Designing a minibinder for Enhancer of rudimentary homolog

The target is Enhancer of rudimentary homolog, a small protein from Pyretophorus.

Target sequence: MSHTILLVQPGQHPETRTYSDYESVNECMEGVCKIYEEQLKRRNPNTPTITYDISQLFDFVDQLIDLSCLVYQKSTNTYAPYNKEWIKEKIYVLLRQAAGTNA

The binder has 76 residues and starts as: PRLSRRNRELLIELVYEGFEYLRTGDRRRFERRAARIQARLGPAARRLGEVIVRIVANNPPESARPTLRVVLRWLQ

Computed backbone of the complex, before any changes:
């Protein structure tokens, strides 16, 4: 398990900055997906089921002014930084495995 | 959680104290100043304050500086 801090700036206003922490990288990546899913729920309140393809999620991620995470590295007892592109790669792997498209 | 302006400014101050420590090696000054800042942080910012201190305390400067820059960019 790697404690992971997600740093988000969704818009240019300073007060929009948020962070959250997770017990693992995978939980953090699920957290990014949930941020997008909450936006979809707000924009589509009468839709009982939220669906999207990964390109829509990645477009949302690309629109964020800033997105990065800090991942705890037990071997060095410190946090390493990872950028938006690394986050997108981890989400892609996570979502493909969850969809069961690999045999 | 969201950061209030006060908490954000305190965290920025903490990051700058981290950079000063990495430049000078003055650990006692850093520990004193960081402790004062941490005592002033509201609950929403406390966890991130702890993470910043760990980044500063547990890294050689060449590793800590890039990580602190990521945090500072996000705070500013």
């Amino acid at each position: 398990m790697s404690h992971t801090i997600l740093l988000v700036q969704p818009g240019q206003h300073p007060e929009t900055r948020t962070y959250s922490d997770y017990e693992s990288v995978n939980e953090c990546m699920e957290g990014v997906c949930k941020i997008y899913e909450e936006q979809l729920k707000r924009r589509n309140p009468n839709t009982p089921t939220i669906t999207y393809d990964i390109s829509q999620l990645f477009d949302f991620v690309d629109q964020l002014i800033d997105l990065s995470c800090l991942v705890y590295q037990k071997s060095t007892n410190t946090y390493a930084p990872y950028n938006k592109e690394w986050i997108k790669e981890k989400i892609y792997v996570l979502l493909r495995q969850a969809a069961g498209t690999n045999a | 959680p969201r950061l209030s302006r006060r908490n954000r400014e305190l965290l920025i101050e903490l990051v700058y104290e981290g950079f000063e420590y990495l430049r000078t090696g003055d650990r006692r000054r850093f520990e004193r100043r960081a402790a004062r800042i941490q005592a002033r942080l509201g609950p929403a910012a406390r966890r991130l304050g702890e993470v910043i201190v760990r980044i500063v305390a547990n890294n050689p400067p060449e590793s800590a500086r890039p990580t602190l820059r990521v945090v500072l960019r996000w705070l500013q």

The site is mostly beta strand, including target residues I5, L7, V8, T18, Y19, L70 and N77 to P81, with R17 in an adjoining loop. The binder faces it mainly with helices 3 and 4 and its N-terminal loop.

All structures and outcomes here are computed rather than measured, with each replacement judged by how a prediction model rates the interface. Each step alters the incumbent, the best design so far, and is compared with it.

Q: What happens with P to W at position 1, in the binder's N-terminal loop?

A: Predicted affinity is about the same, so the incumbent stays. Both residues rest against target Y19 and form a backbone-to-backbone hydrogen bond with it. That bond needs no particular side chain, and the larger ring finds no new partner.

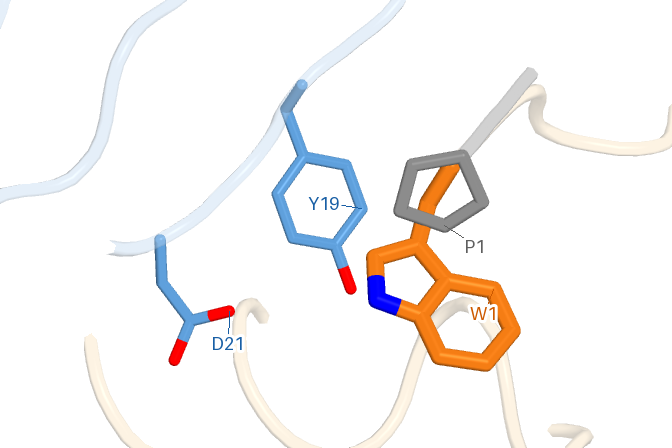
P to W at position 1 near target Y19 and D21, with the old side chain gray, the new one orange and target residues blue. Each close-up shows one of several predicted models, with close polar atoms joined by dashes; the text counts only contacts that most of the models share.

Q: How does V to A at position 51, in helix 3, fare?

A: Predicted affinity holds steady, and V51 remains. Valine touches target I5 and Y79, whereas alanine reaches only Y79. Binder R47 also settles against target D21. The I5 contact appears dispensable.

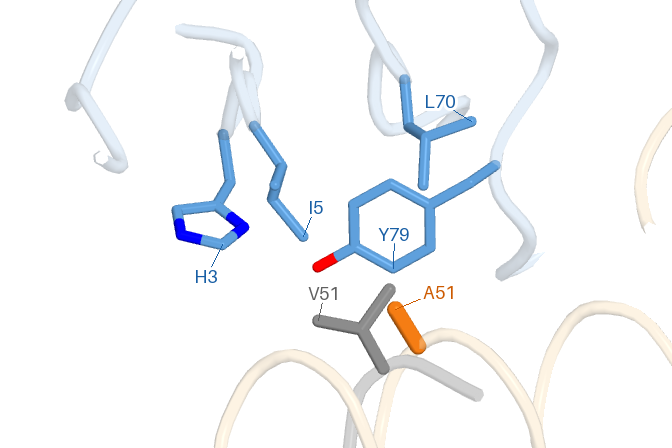
V to A at position 51, with target H3, I5, L70 and Y79.

Q: What about T to I at position 67, in helix 4?

A: Predicted affinity falls, and threonine stays. Isoleucine still meets target P81, and binder L3 gains a backbone hydrogen bond to target R17. However, binder R47 and R54 lose their hydrogen bonds to target H3 and N77, and binder V71 leaves target L70. The extra bulk may shift how the helices sit.

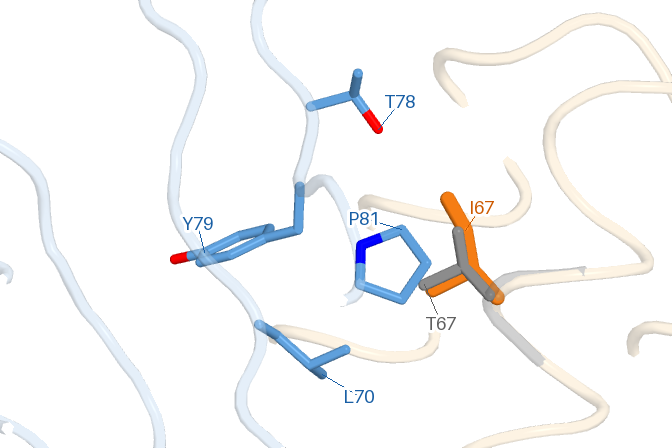
T to I at position 67, with target L70, T78, Y79 and P81.

Q: What follows from R to L at position 8, in helix 1?

A: There is little change in predicted affinity, so R8 is retained. Arginine lies near target R17, another positive charge. Leucine removes that pairing and contacts target P14 and R17. New hydrogen bonds appear elsewhere, but binder R54 and N58 lose contacts with target Y79 and N77, so gains and losses may cancel.

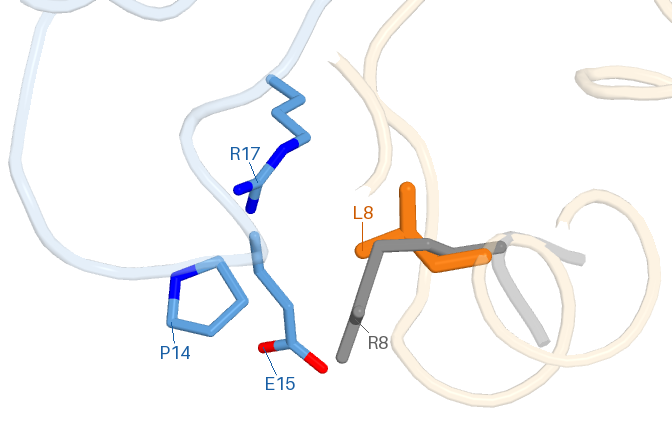
R to L at position 8, with target P14, E15 and R17.

Q: What does L to D at position 75, in helix 4, do?

A: Predicted affinity falls sharply, and the replacement is dropped. Leucine only grazes target R17, yet with aspartate the model cannot place the binder with confidence. So slight a contact does not explain this. Leucine may support the binder's own hydrophobic packing, which a short, charged side chain would disturb.

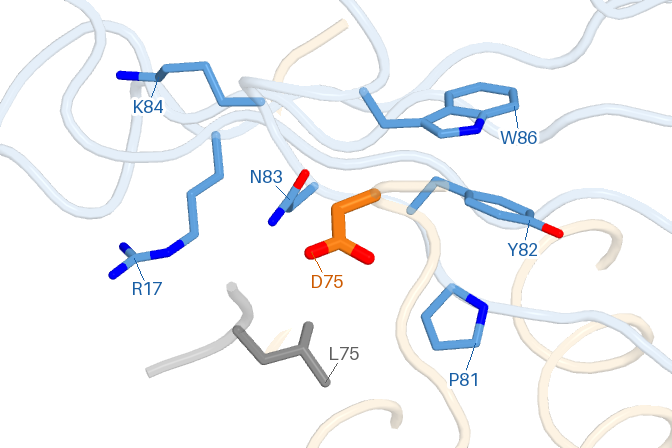
L to D at position 75, laid onto the earlier design's pose, with target R17, P81, Y82, N83, K84 and W86.

Q: How does the design respond to P to E at position 66, in helix 4?

A: Predicted affinity rises, and the E66 design becomes the incumbent. Proline has no consistent target contact, while glutamate lies against target P81. Binder R8 also comes to rest on target R17. The gain may reflect the new contacts or a more regular helix, since proline lacks a backbone NH. No salt bridge to E66 appears.

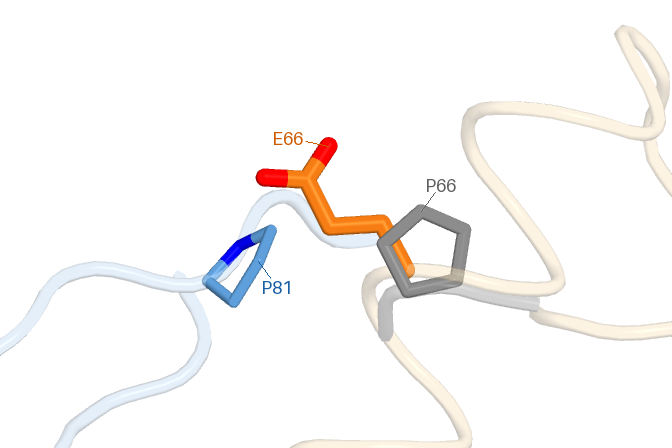
P to E at position 66, with target P81.

Q: Where does T to F at position 67 lead?

A: It leads to a fall in predicted affinity, so T67 stays. In this incumbent, threonine touches target P81 and hydrogen-bonds to the backbone of target Y79. Phenylalanine covers target A80 and P81 but loses that bond, and binder N58 shifts its packing from target N77 to T78. The ring may be too large for this spot.

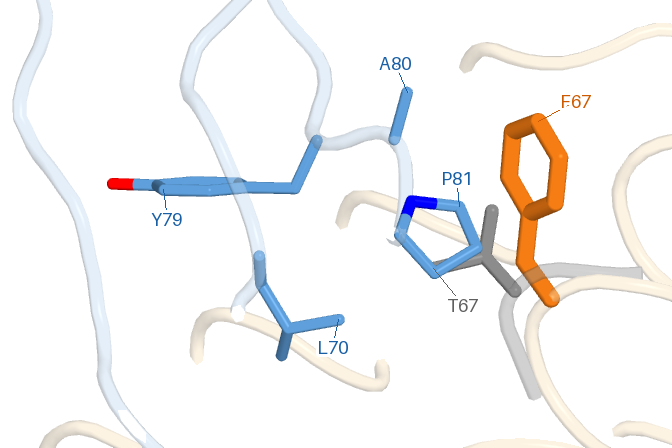
T to F at position 67, with target L70, Y79, A80 and P81.

Q: What is the effect of F to L at position 19, in binder helix 1?

A: Predicted affinity barely moves, and the incumbent stands. Neither residue makes steady contact with the target, and exchanging one hydrophobic side chain for another seems tolerated here.

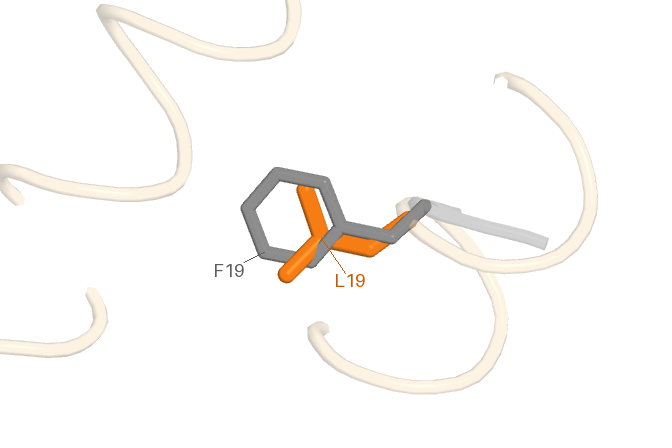
F to L at position 19, with no target residue close enough to be drawn.

Q: What comes of I to V at position 55, in helix 3?

A: Predicted affinity stays level, and I55 remains. Valine is one carbon smaller but still presses against target Y79, which is apparently enough. Binder N58 stops packing against target N77 at no evident cost.

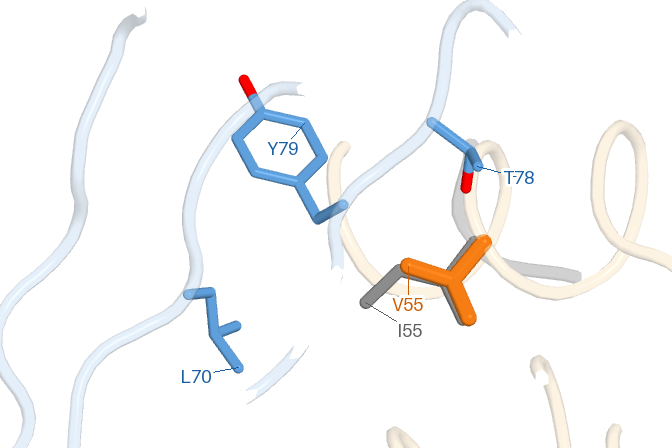
I to V at position 55, with target L70, T78 and Y79.

Q: How does W to F at position 74, in helix 4, turn out?

A: Predicted affinity falls, so tryptophan is kept. W74 nestles among target L7, V8, R17, T18 and Y19 and hydrogen-bonds to the backbone of V8. Phenylalanine, smaller and without a ring NH, loses both that bond and the Y19 contact, though its backbone bond to R17 survives. Binder R8 also stops packing on target R17. This pocket probably needs the indole's size, its hydrogen bond, or both.

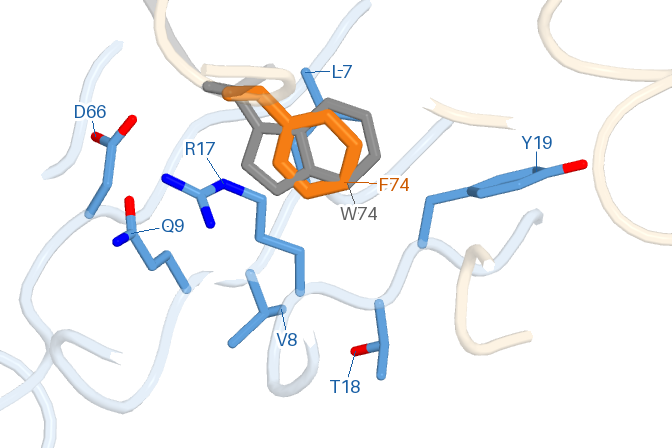
W to F at position 74, with target L7, V8, Q9, R17, T18, Y19 and D66.

Q: What happens with R to W at position 2, in the N-terminal loop?

A: No real difference in predicted affinity emerges, and R2 stays. Either side chain lies along target T18, suggesting that this contact does not depend on charge. Elsewhere, binder R54 and N58 engage target T78, while N58 gives up its packing with N77.

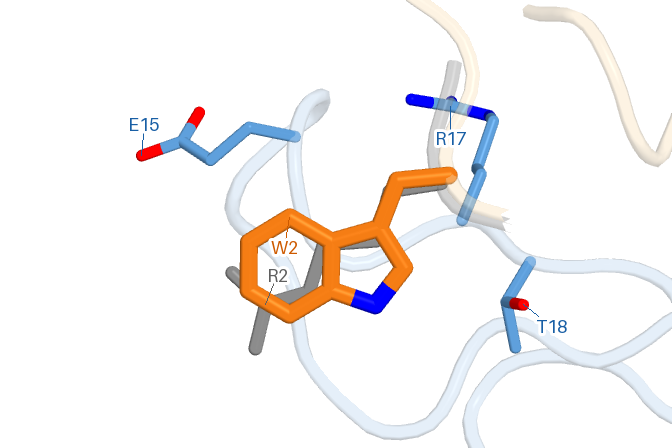
R to W at position 2, with target E15, R17 and T18.

Q: What about R to A at position 54, in helix 3?

A: Predicted affinity rises, and the new incumbent carries A54 along with E66. Arginine touches target N77 and Y79 and hydrogen-bonds to N77. Alanine keeps only the Y79 contact, but binder N59 gains a hydrogen bond to the Y79 backbone. Removing a long, flexible side chain may let this end of the helix settle better, outweighing the lost bond.

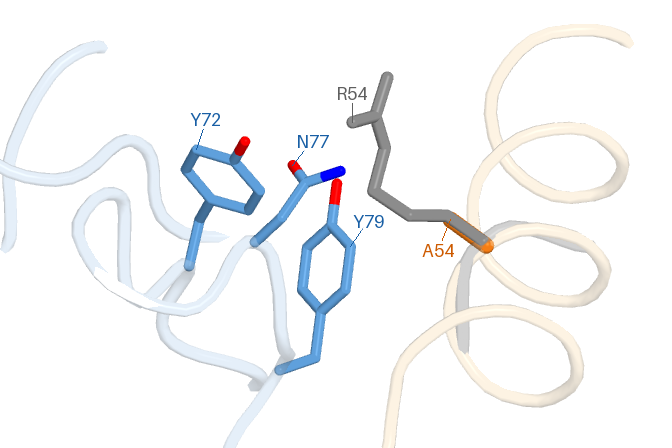
R to A at position 54, with target Y72, N77 and Y79.

Q: How does L to F at position 3, in the N-terminal loop, fare?

A: Predicted affinity is essentially unchanged, and L3 is retained. Phenylalanine leans on target Y19, as leucine does. Binder P1 loses its hold on Y19, and binder R2 loses a hydrogen bond to the backbone of target E15, which suggests that the loop's tip contributes little.

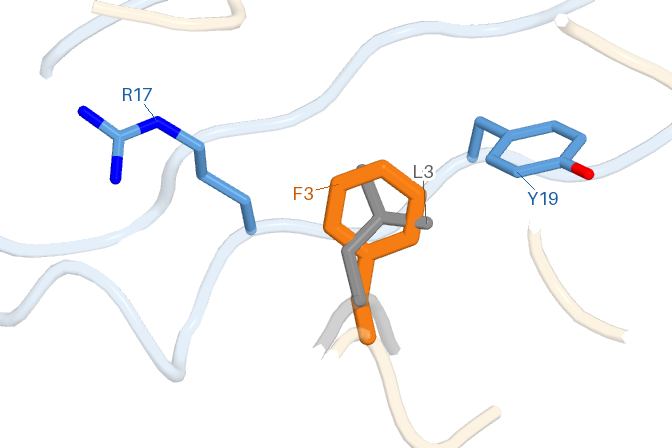
L to F at position 3, with target R17 and Y19.

Q: What does T to R at position 67 do?

A: Predicted affinity falls, and the incumbent keeps T67. Arginine preserves the contact with target P81 and adds a hydrogen bond to the backbone of target Y79. Meanwhile, binder N59 loses its own bond to that backbone, binder E66 leaves P81, and binder R47 leaves target Y19. New bonds to target T78 and R17 apparently do not compensate. Isoleucine, phenylalanine and arginine are all larger than threonine, so limited room is a plausible common cause.

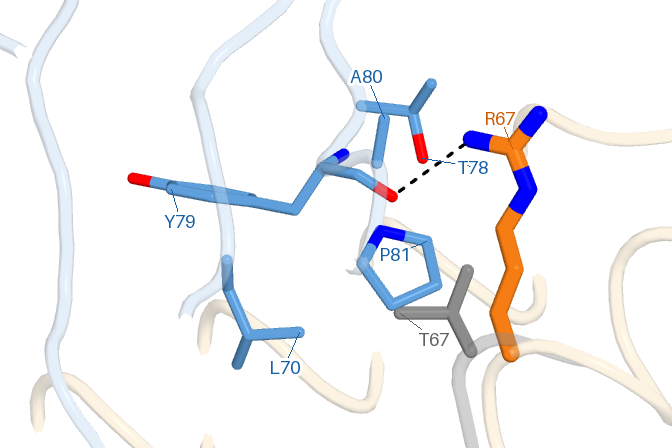
T to R at position 67, with target L70, T78, Y79, A80 and P81.

Q: What follows from L to I at position 3?

A: Predicted affinity remains much as before, so leucine stays. Isoleucine keeps the contact with target Y19 and adds a backbone-to-backbone hydrogen bond with target R17, to no clear benefit. This position seems to accept hydrophobic side chains of several shapes.

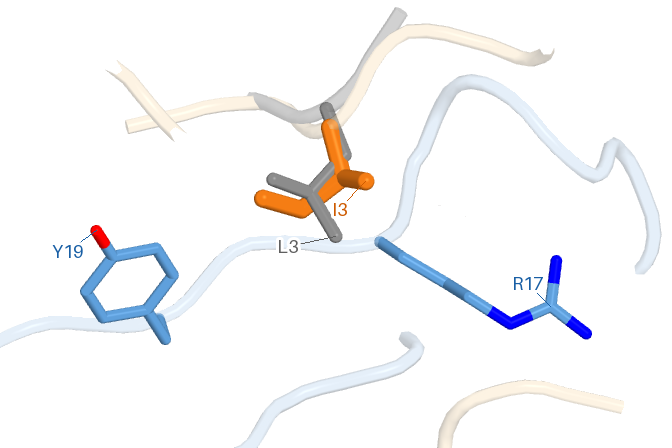
L to I at position 3, with target R17 and Y19.

Q: What is the effect of N to M at position 58, in helix 3?

A: It leaves predicted affinity about level, and N58 remains. Methionine still touches target N77 but lacks asparagine's hydrogen bond to that residue's backbone. Binder R2 and R47 also lose contacts with target E15 and Y19. None of these losses seems decisive.

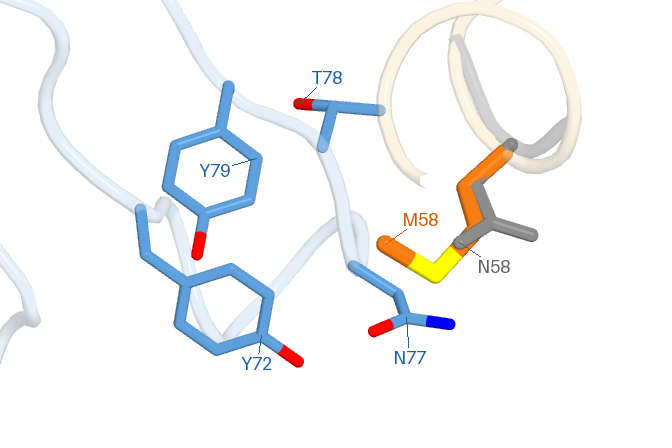
N to M at position 58, with target Y72, N77, T78 and Y79.

The best design overall combines P to E at position 66 with R to A at position 54. Its predicted affinity is far above that of the start, and its modelled interface is confident.

Final sequence: PRLSRRNRELLIELVYEGFEYLRTGDRRRFERRAARIQARLGPAARRLGEVIVAIVANNPPESARETLRVVLRWLQ

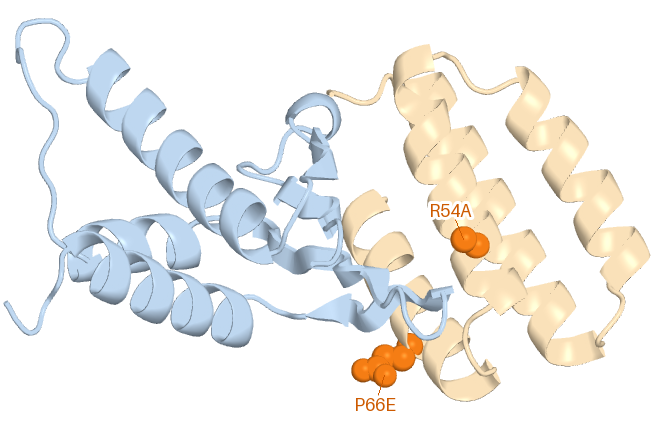
The final complex, with the target pale blue, the binder pale orange and the side chains that differ from the start as orange spheres.

For this target, the predictions favor tryptophan at binder position 74, lying among target L7, V8, R17, T18 and Y19 and bonding to the V8 backbone. Near target Y79 and P81, they favor a compact threonine at 67, glutamate over proline at 66, and alanine over arginine at 54. Modest hydrophobic side chains suffice at 51 and 55 against target Y79, and several hydrophobic shapes work at 3 against target Y19. Binder R47 and R73 form modelled salt bridges with target D21 and D66, though neither is tested by replacement.

Binder positions 1, 2, 8, 19 and 58 tolerate the replacements tried, with no predicted gain. The predictions argue against enlarging residue 67, shrinking W74 to phenylalanine and, most strongly, putting aspartate in place of leucine at 75.